Biochemist: A methionine sits among many aspartates and glutamates at this site on the ferredoxin subunit of the naphthalene 1,2-dioxygenase system. The binder is a nanobody, numbered sequentially along its chain.

The target sequence is: MANWIDACSADDIDEEDVIRFDHEGRTFAIYRSPDDEYFCTDGLCTHENVHLADGLVMDHTIECPKHNGQFDYRTGEAARAPVCVNLGVYPVKVEGDRVLIEI

The starting binder is: QVQLQESGGGLVQPGGSLRLSCAASGFTLSKKRMYWVRQAPEKGLEWVSTINPKMGRITYKESVKGRFTVSRDNAKNTLYLQMNSLKPEDAAQYYCATNVKVLRFLKDLYRGQGTQVTVSS

Modelled complex:
Amino acid sequence: MANWIDACSADDIDEEDVIRFDHEGRTFAIYRSPDDEYFCTDGLCTHENVHLADGLVMDHTIECPKHNGQFDYRTGEAARAPVCVNLGVYPVKVEGDRVLIEI
Amino acid sequence: QVQLQESGGGLVQPGGSLRLSCAASGFTLSKKRMYWVRQAPEKGLEWVSTINPKMGRITYKESVKGRFTVSRDNAKNTLYLQMNSLKPEDAAQYYCATNVKVLRFLKDLYRGQGTQVTVSS
Repeated sequence: MANWIDACSADDIDEEDVIRFDHEGRTFAIYRSPDDEYFCTDGLCTHENVHLADGLVMDHTIECPKHNGQFDYRTGEAARAPVCVNLGVYPVKVEGDRVLIEI
Repeated sequence: QVQLQESGGGLVQPGGSLRLSCAASGFTLSKKRMYWVRQAPEKGLEWVSTINPKMGRITYKESVKGRFTVSRDNAKNTLYLQMNSLKPEDAAQYYCATNVKVLRFLKDLYRGQGTQVTVSS
């Protein structure tokens, strides 16, 4: 069985927004898309040691709060300089009102 | 009709302070995600800060964190940006902005006419 962790309530994240989730010394960013889907990436930007939950969500992108670097939070793909290293991504499922991530 | 009116810009010395206002009409400001964005000459539009409607969580671009403070007066339907310790790089036209629909790009947000902030060295 995969190791699914209960991260938050589905309602803890506004549409087109992001929150921080810390678990056992690791940190993540959890997103709710405009289409009401949930995604999870590494919490730290790959360019700088800043947390993406403090950044700007627009549509399906997350912009680093320190630089103009952007990622697609659905795939982790680095989409705009200065970022060029993809984020790790983690499967997400919603059961009832809970958001679960597989780490 | 959604309208946003920014005011409070001006000329300040480095290290000075300004308080920008964004008067909203045609919608309840506390029910919408609101943004502060700015545009300097020869640069694209830059995100400054977001305030969420639900819990009122506020996020800031790292370069302004600790110097800028967003607040909201729901009775006046007005958003504020308190800017302290201003630097020459903060000089820009400042806008408050919001989504009227889901948009892919910062430039497509609905925003007012803006207010100019000039920091003289």

Structural biologist: Every structure here, and every gain, loss or tie, is computed rather than measured.

Biochemist: How does the binder swap Asn99→His, in CDR3, compare with the start?

Structural biologist: It probably underperforms. Asn99 only grazes target Glu16, and the mutant has no reliable pose. Histidine's ring may fit poorly, but so faint a contact explains little.

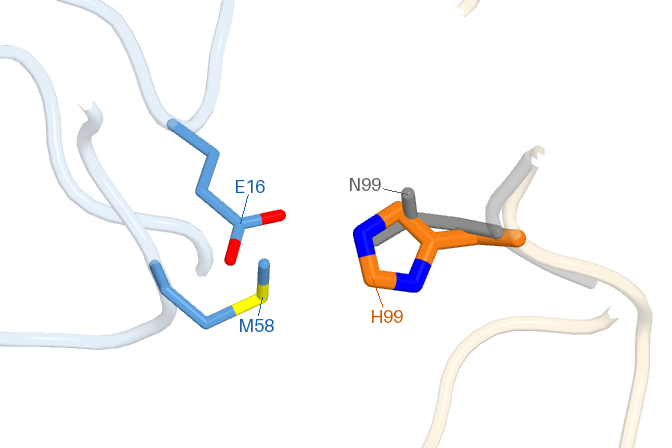
Asn99→His overlaid on the earlier pose, with the old side chain gray, the new one orange, and target Glu16 and Met58 blue. Throughout, dashed lines are the polar contacts of just the one model drawn; the discussion ignores those that don't recur across predictions.

Biochemist: Could Thr59→Asp in CDR2, with Leu109→Asn in CDR3, give a tighter hold?

Structural biologist: No, the predicted hold is far looser, with no settled pose. Thr59 rests against target Asp54, where another carboxylate would likely be repelled. Leu109 lies on target Met58, whose greasy side chain is a poor partner for asparagine. Either swap could be responsible.

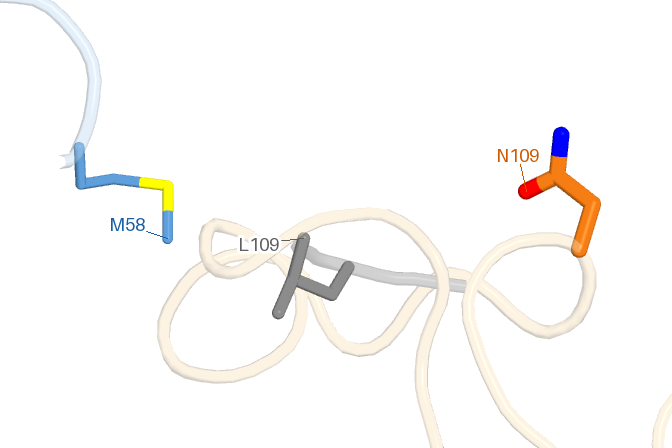
Leu109→Asn overlaid on the earlier pose, by target Met58.

Biochemist: Sort Asp108→Asn, in CDR3: stronger binder, weaker binder or no change?

Structural biologist: Weaker, by prediction, and its placement is uncertain. Removing a negative charge sounds helpful against an acidic target, but Asp108 has no consistent contact with it, so the contacts leave this unexplained.

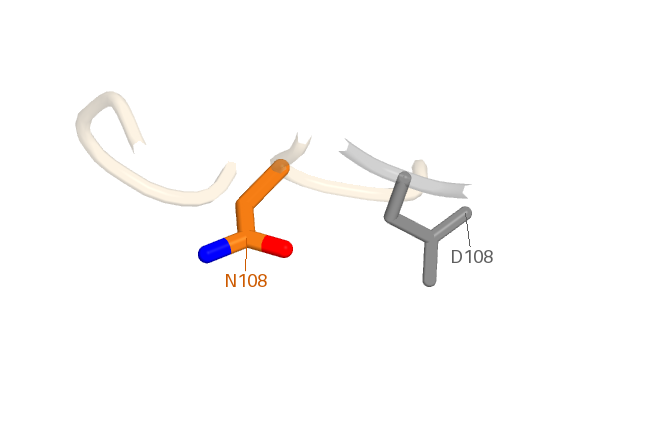
Asp108→Asn overlaid on the earlier pose, with no target residue near enough to draw.

Biochemist: Evaluate Arg57→Phe, in CDR2, against the running best.

Structural biologist: It probably underperforms by a wide margin. Arg57 forms a salt bridge with target Asp17 and a hydrogen bond to the backbone of target Val18. Phenylalanine's ring can supply neither, which may be why this single swap leaves no dependable pose.

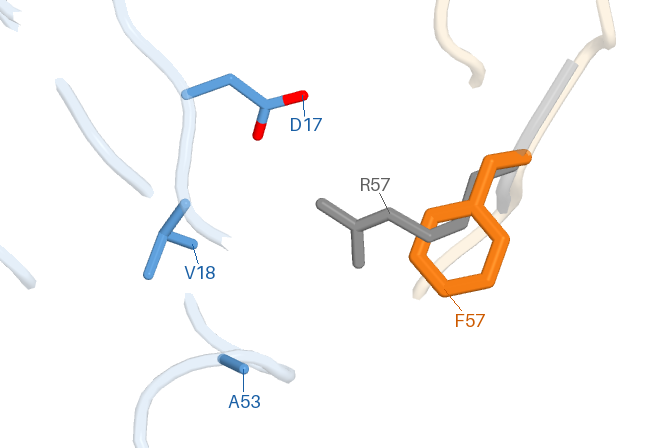
Arg57→Phe overlaid on the earlier pose, by target Asp17, Val18 and Ala53.

Biochemist: Could Arg33→His in CDR1, with Asn52→Tyr and Arg57→Ile in CDR2, tighten the grip?

Structural biologist: No, a much looser grip is expected. All three original residues converge on target Asp17, the arginines through salt bridges and Asn52 through a hydrogen bond. Arg33 also bonds to the backbone of target Glu15. The mutant cannot be placed reliably, plausibly because that network is dismantled.

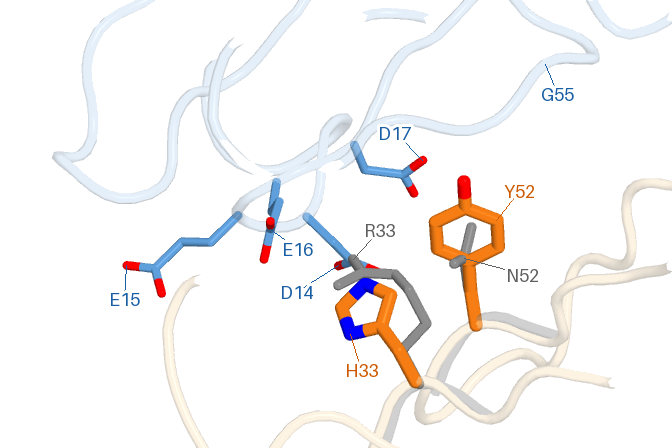
Arg33→His and Asn52→Tyr overlaid on the earlier pose, by target Asp14 through Asp17.

Biochemist: Where does Tyr35→Phe in CDR1, with Arg57→Ile and Asn99→Ile, belong: stronger, weaker or unchanged?

Structural biologist: Far weaker, as modelled, with no clear pose. Tyr35 leans on target Leu56, which phenylalanine could presumably also do, and Asn99 hardly reaches the target. Losing Arg57's salt bridge is my main suspect, though the swaps aren't separated.

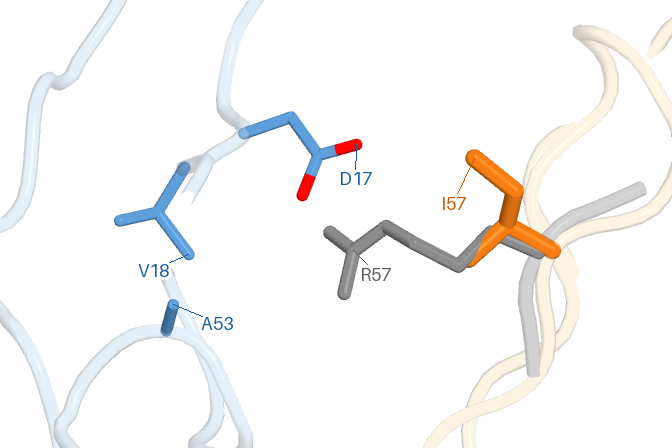
Arg57→Ile overlaid on the earlier pose, by target Asp17, Val18 and Ala53.

Biochemist: How do Arg33→Lys, Arg57→Met and the CDR3 swap Phe105→Val fare together?

Structural biologist: They probably fall far below the running best, and their contacts are unresolved. Lysine keeps the charge that Arg33 offers target Asp17, and Phe105 only brushes target Met58. Methionine has much of Arg57's length but none of its charge, so suspicion again falls there.

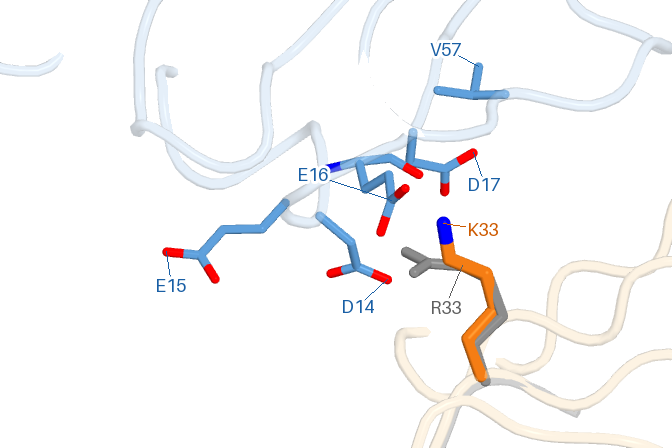
Arg33→Lys overlaid on the earlier pose, by target Asp14 through Asp17 and Val57.

Biochemist: Could Leu103→Phe and Leu109→Phe, both in CDR3, secure a firmer hold?

Structural biologist: No, the computed hold is far looser. Leu103 skims target Glu16, Met58 and Asp59, while Leu109 sits against that methionine. Rigid rings may be too bulky here, but there is no trustworthy pose to show a clash.

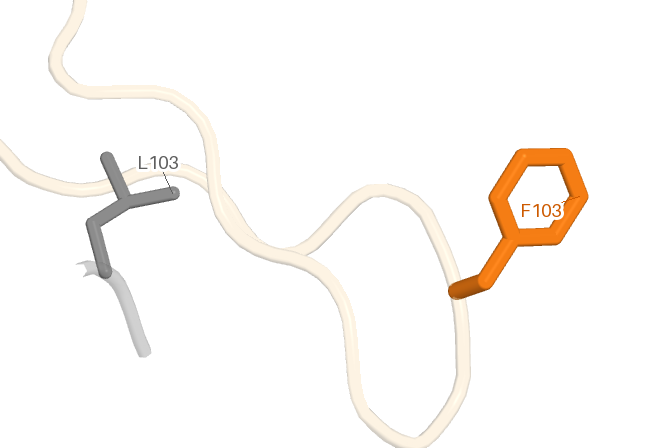
Leu103→Phe overlaid on the earlier pose, with no target residue near enough to draw.

Biochemist: Which bin takes Tyr35→Trp with the CDR3 swap Leu106→Met?

Structural biologist: No real change is predicted. Trp35 keeps target Leu56 and reaches Met58, which Met106 now also presses against. Binder Arg33 and Trp47 gain hydrogen bonds to the target's Val57 backbone and Glu63, respectively. However, binder Arg104 and Leu109 lose their packing on target Asp59 and Met58, and binder Lys54 approaches the like charge of target Arg32. These seem to cancel, and the start remains the running best.

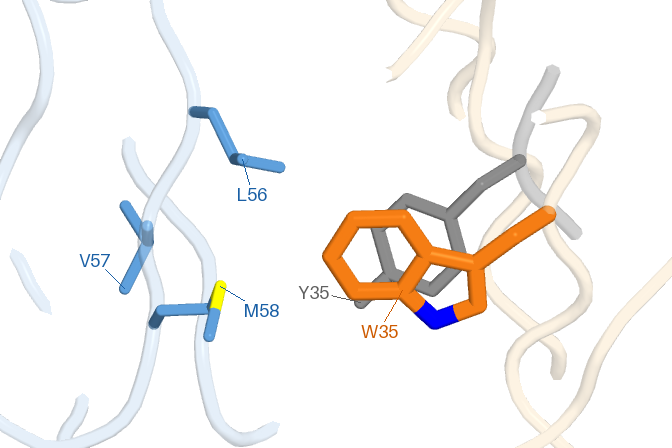
Tyr35→Trp with target Leu56, Val57 and Met58.

Biochemist: Weigh Thr59→Tyr against the running best.

Structural biologist: It probably does much worse, and no convincing pose emerges. The small threonine fits against target Asp54, so I infer there is little room for a large aromatic ring.

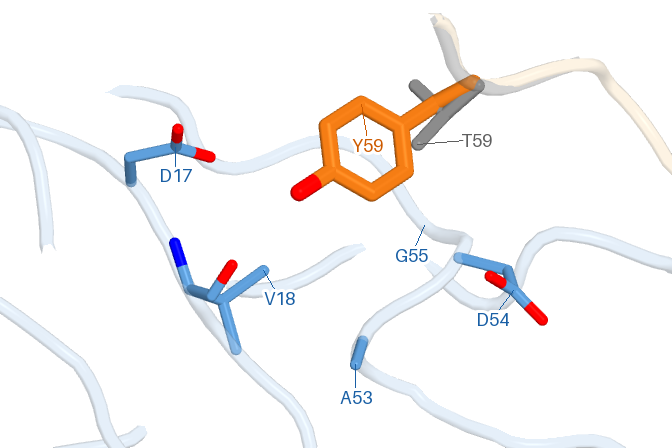
Thr59→Tyr overlaid on the earlier pose, by target Asp17, Val18 and Ala53 through Gly55.

Biochemist: Could Arg33→Asp make the nanobody hold more tightly?

Structural biologist: No, it is predicted to hold far more loosely, without a defined pose. The swap replaces the salt bridge to target Asp17 with a negative charge facing a run of acidic residues, so repulsion is a likely cause.

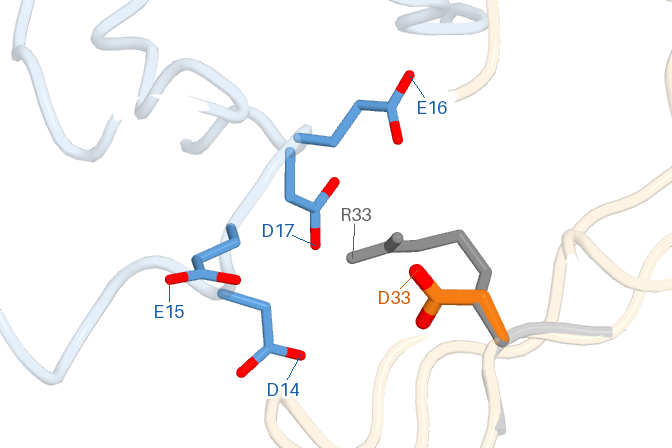
Arg33→Asp overlaid on the earlier pose, by target Asp14 through Asp17.

Biochemist: Classify Arg33→Tyr with Leu109→Phe and the CDR2 swap Pro53→Arg.

Structural biologist: A much weaker binder in the prediction, with uncertain placement. Tyrosine cannot keep the salt bridge to target Asp17, and phenylalanine may disturb the fit on target Met58. Pro53 has no lasting target contact but may shape its loop. The blame could lie with any of them.

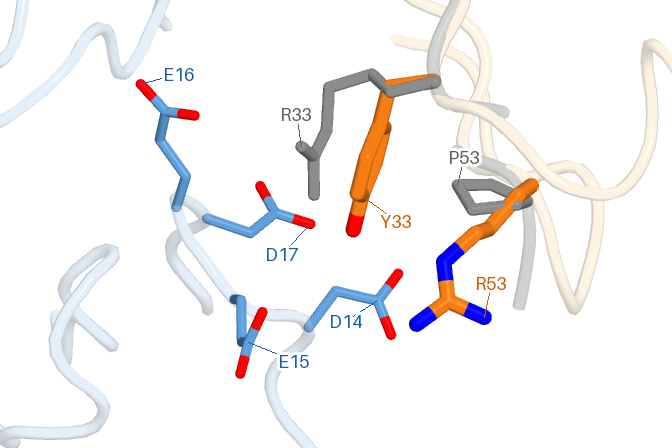
Arg33→Tyr and Pro53→Arg overlaid on the earlier pose, by target Asp14 through Asp17.

Biochemist: Evaluate Lys54→Arg, in CDR2, together with Leu103→Glu.

Structural biologist: This mutant probably outperforms the start by a wide margin, and becomes the running best. Lys54 scarcely meets target Asp12, whereas Arg54 forms a salt bridge with target Asp14 and bonds to the Asp11 backbone, despite the nearby positive charge of target Arg32. Glu103 keeps leucine's faint contacts, and binder Val102 gains packing on target Asp59. Arginine's broad, hydrogen-bonding tip looks the likelier cause, but the swaps come together.

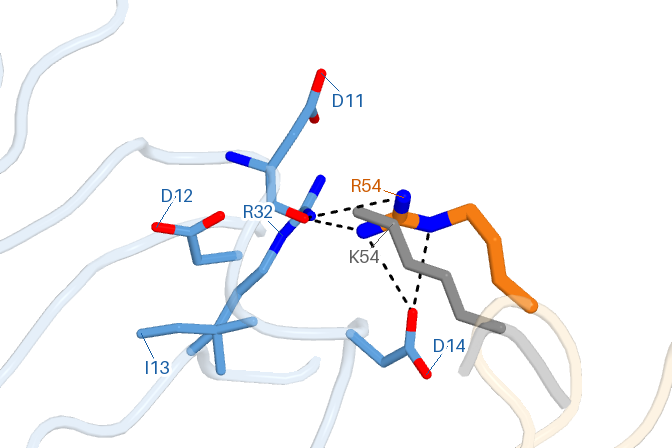
Lys54→Arg with target Asp11 through Asp14 and Arg32.

Biochemist: From there, could Arg54→Lys with Leu106→Met tighten the hold?

Structural biologist: No, the modelled hold is far looser, and the pose becomes unreliable. Lysine keeps the charge but may not span target Asp11 and Asp14 as arginine does. Glu103 is still present, which supports a role for Arg54, although replacing Leu106, now resting on target Met58, could also contribute.

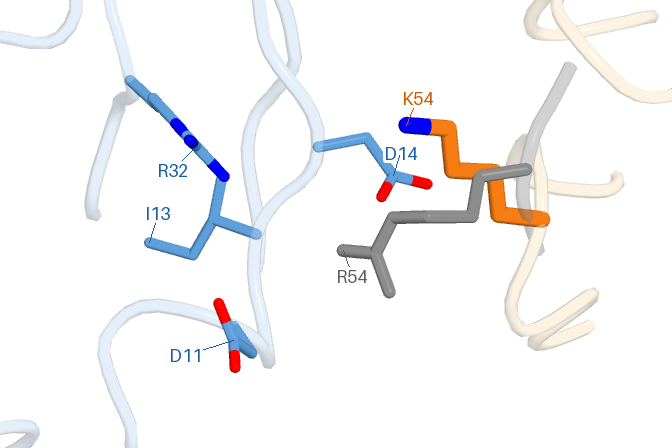
Arg54→Lys with target Asp11, Ile13, Asp14 and Arg32.

Biochemist: Sort Arg33→Lys, Phe105→Leu and the CDR2 swap Met55→Lys, taken together.

Structural biologist: A stronger binder is predicted, and all three carry forward. In this background Arg33 lies against target Glu16 and bonds to its backbone. Lys33 keeps that bond, adds a salt bridge to Glu16 and reaches the backbone of target Val57. Met55 lies along target Asp12, Ile13 and Asp14, while Lys55 adds hydrogen bonds with target Asp11 and Asp14, and its charge should suit that acidic stretch. Leu105, like phenylalanine, only grazes target Met58. Binder Asn52 loses its hydrogen bond to target Asp17.

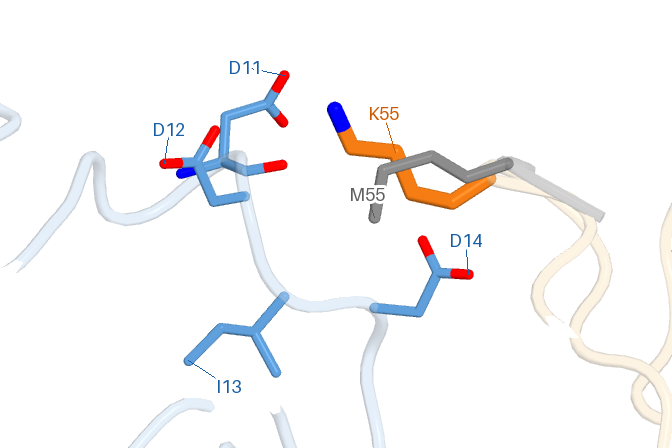
Met55→Lys with target Asp11 through Asp14.

Biochemist: How does Lys33→Arg with Lys55→Ser compare with that running best?

Structural biologist: It probably underperforms, so both lysines stay. Arg33 keeps the salt bridge to target Glu16 but bonds to the target backbone at Glu15 instead of Glu16 and Val57. Ser55 bonds to target Asp14 but no longer reaches Asp11. Elsewhere, binder Asn52 trades packing on target Asp17 for a hydrogen bond, Arg54 loses a salt bridge to target Asp11, and Lys61 loses its bond to target Asn68. Either swap could account for the decline.

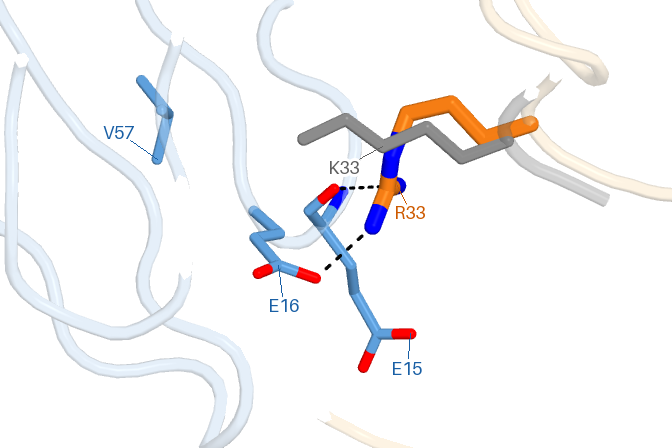
Lys33→Arg with target Glu15, Glu16 and Val57.

Biochemist: Could Asn52→Thr give a tighter hold?

Structural biologist: Yes, a tighter hold is predicted, making this the running best. Asn52 lies against target Asp14 and Asp17 without bonding to either. Thr52 keeps both contacts and hydrogen-bonds to Asp14, while binder Arg54 gains a backbone hydrogen bond to the same aspartate. Threonine's hydroxyl seems better placed than the longer amide.

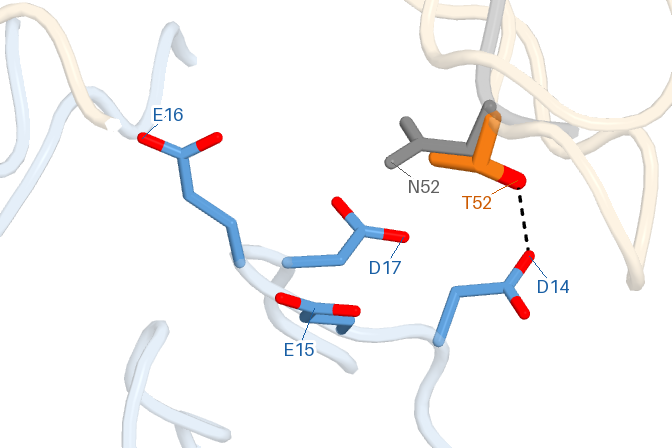
Asn52→Thr with target Asp14 through Asp17.

Biochemist: Which design ranks highest overall?

Structural biologist: That one, which is predicted to bind far better than the start. It carries Arg33→Lys, Asn52→Thr, Lys54→Arg, Met55→Lys, Leu103→Glu and Phe105→Leu, and its interface is modelled with confidence.

Its sequence is: QVQLQESGGGLVQPGGSLRLSCAASGFTLSKKKMYWVRQAPEKGLEWVSTITPRKGRITYKESVKGRFTVSRDNAKNTLYLQMNSLKPEDAAQYYCATNVKVERLLKDLYRGQGTQVTVSS

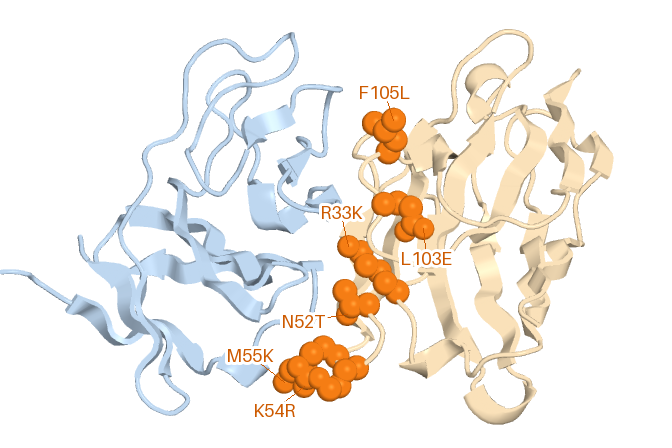
The whole final complex, with the target pale blue, the binder pale orange and side chains that differ from the start as orange spheres.

Biochemist: So what does this target want from a binder?

Structural biologist: The predictions favor positive charges and hydrogen-bond donors facing the target's acidic stretch from Asp11 to Asp17. Binder Arg54 pairs with target Asp11 and Asp14, Lys33 with Glu16, and Arg57 with Asp17, supported by Lys55 and the small hydroxyl of Thr52. Shape appears to matter as well as charge: the best combination has arginine at 54 but lysine at 33.

Beside that, they favor hydrophobic cover, with binder Tyr35 and Trp47 on target Leu56, and binder Leu106 and Leu109 on target Met58. Framework Lys61 and Lys65 add salt bridges to target Glu63 and Asp54.

They argue against an acid at binder position 33, a hydrophobic replacement for Arg57, and a bulky ring in place of Thr59. Keeping Asn99 and Asp108 is also favored, for unclear reasons. An acid at binder position 59 and replacements for Leu109 look risky too, though that evidence comes only from combined swaps.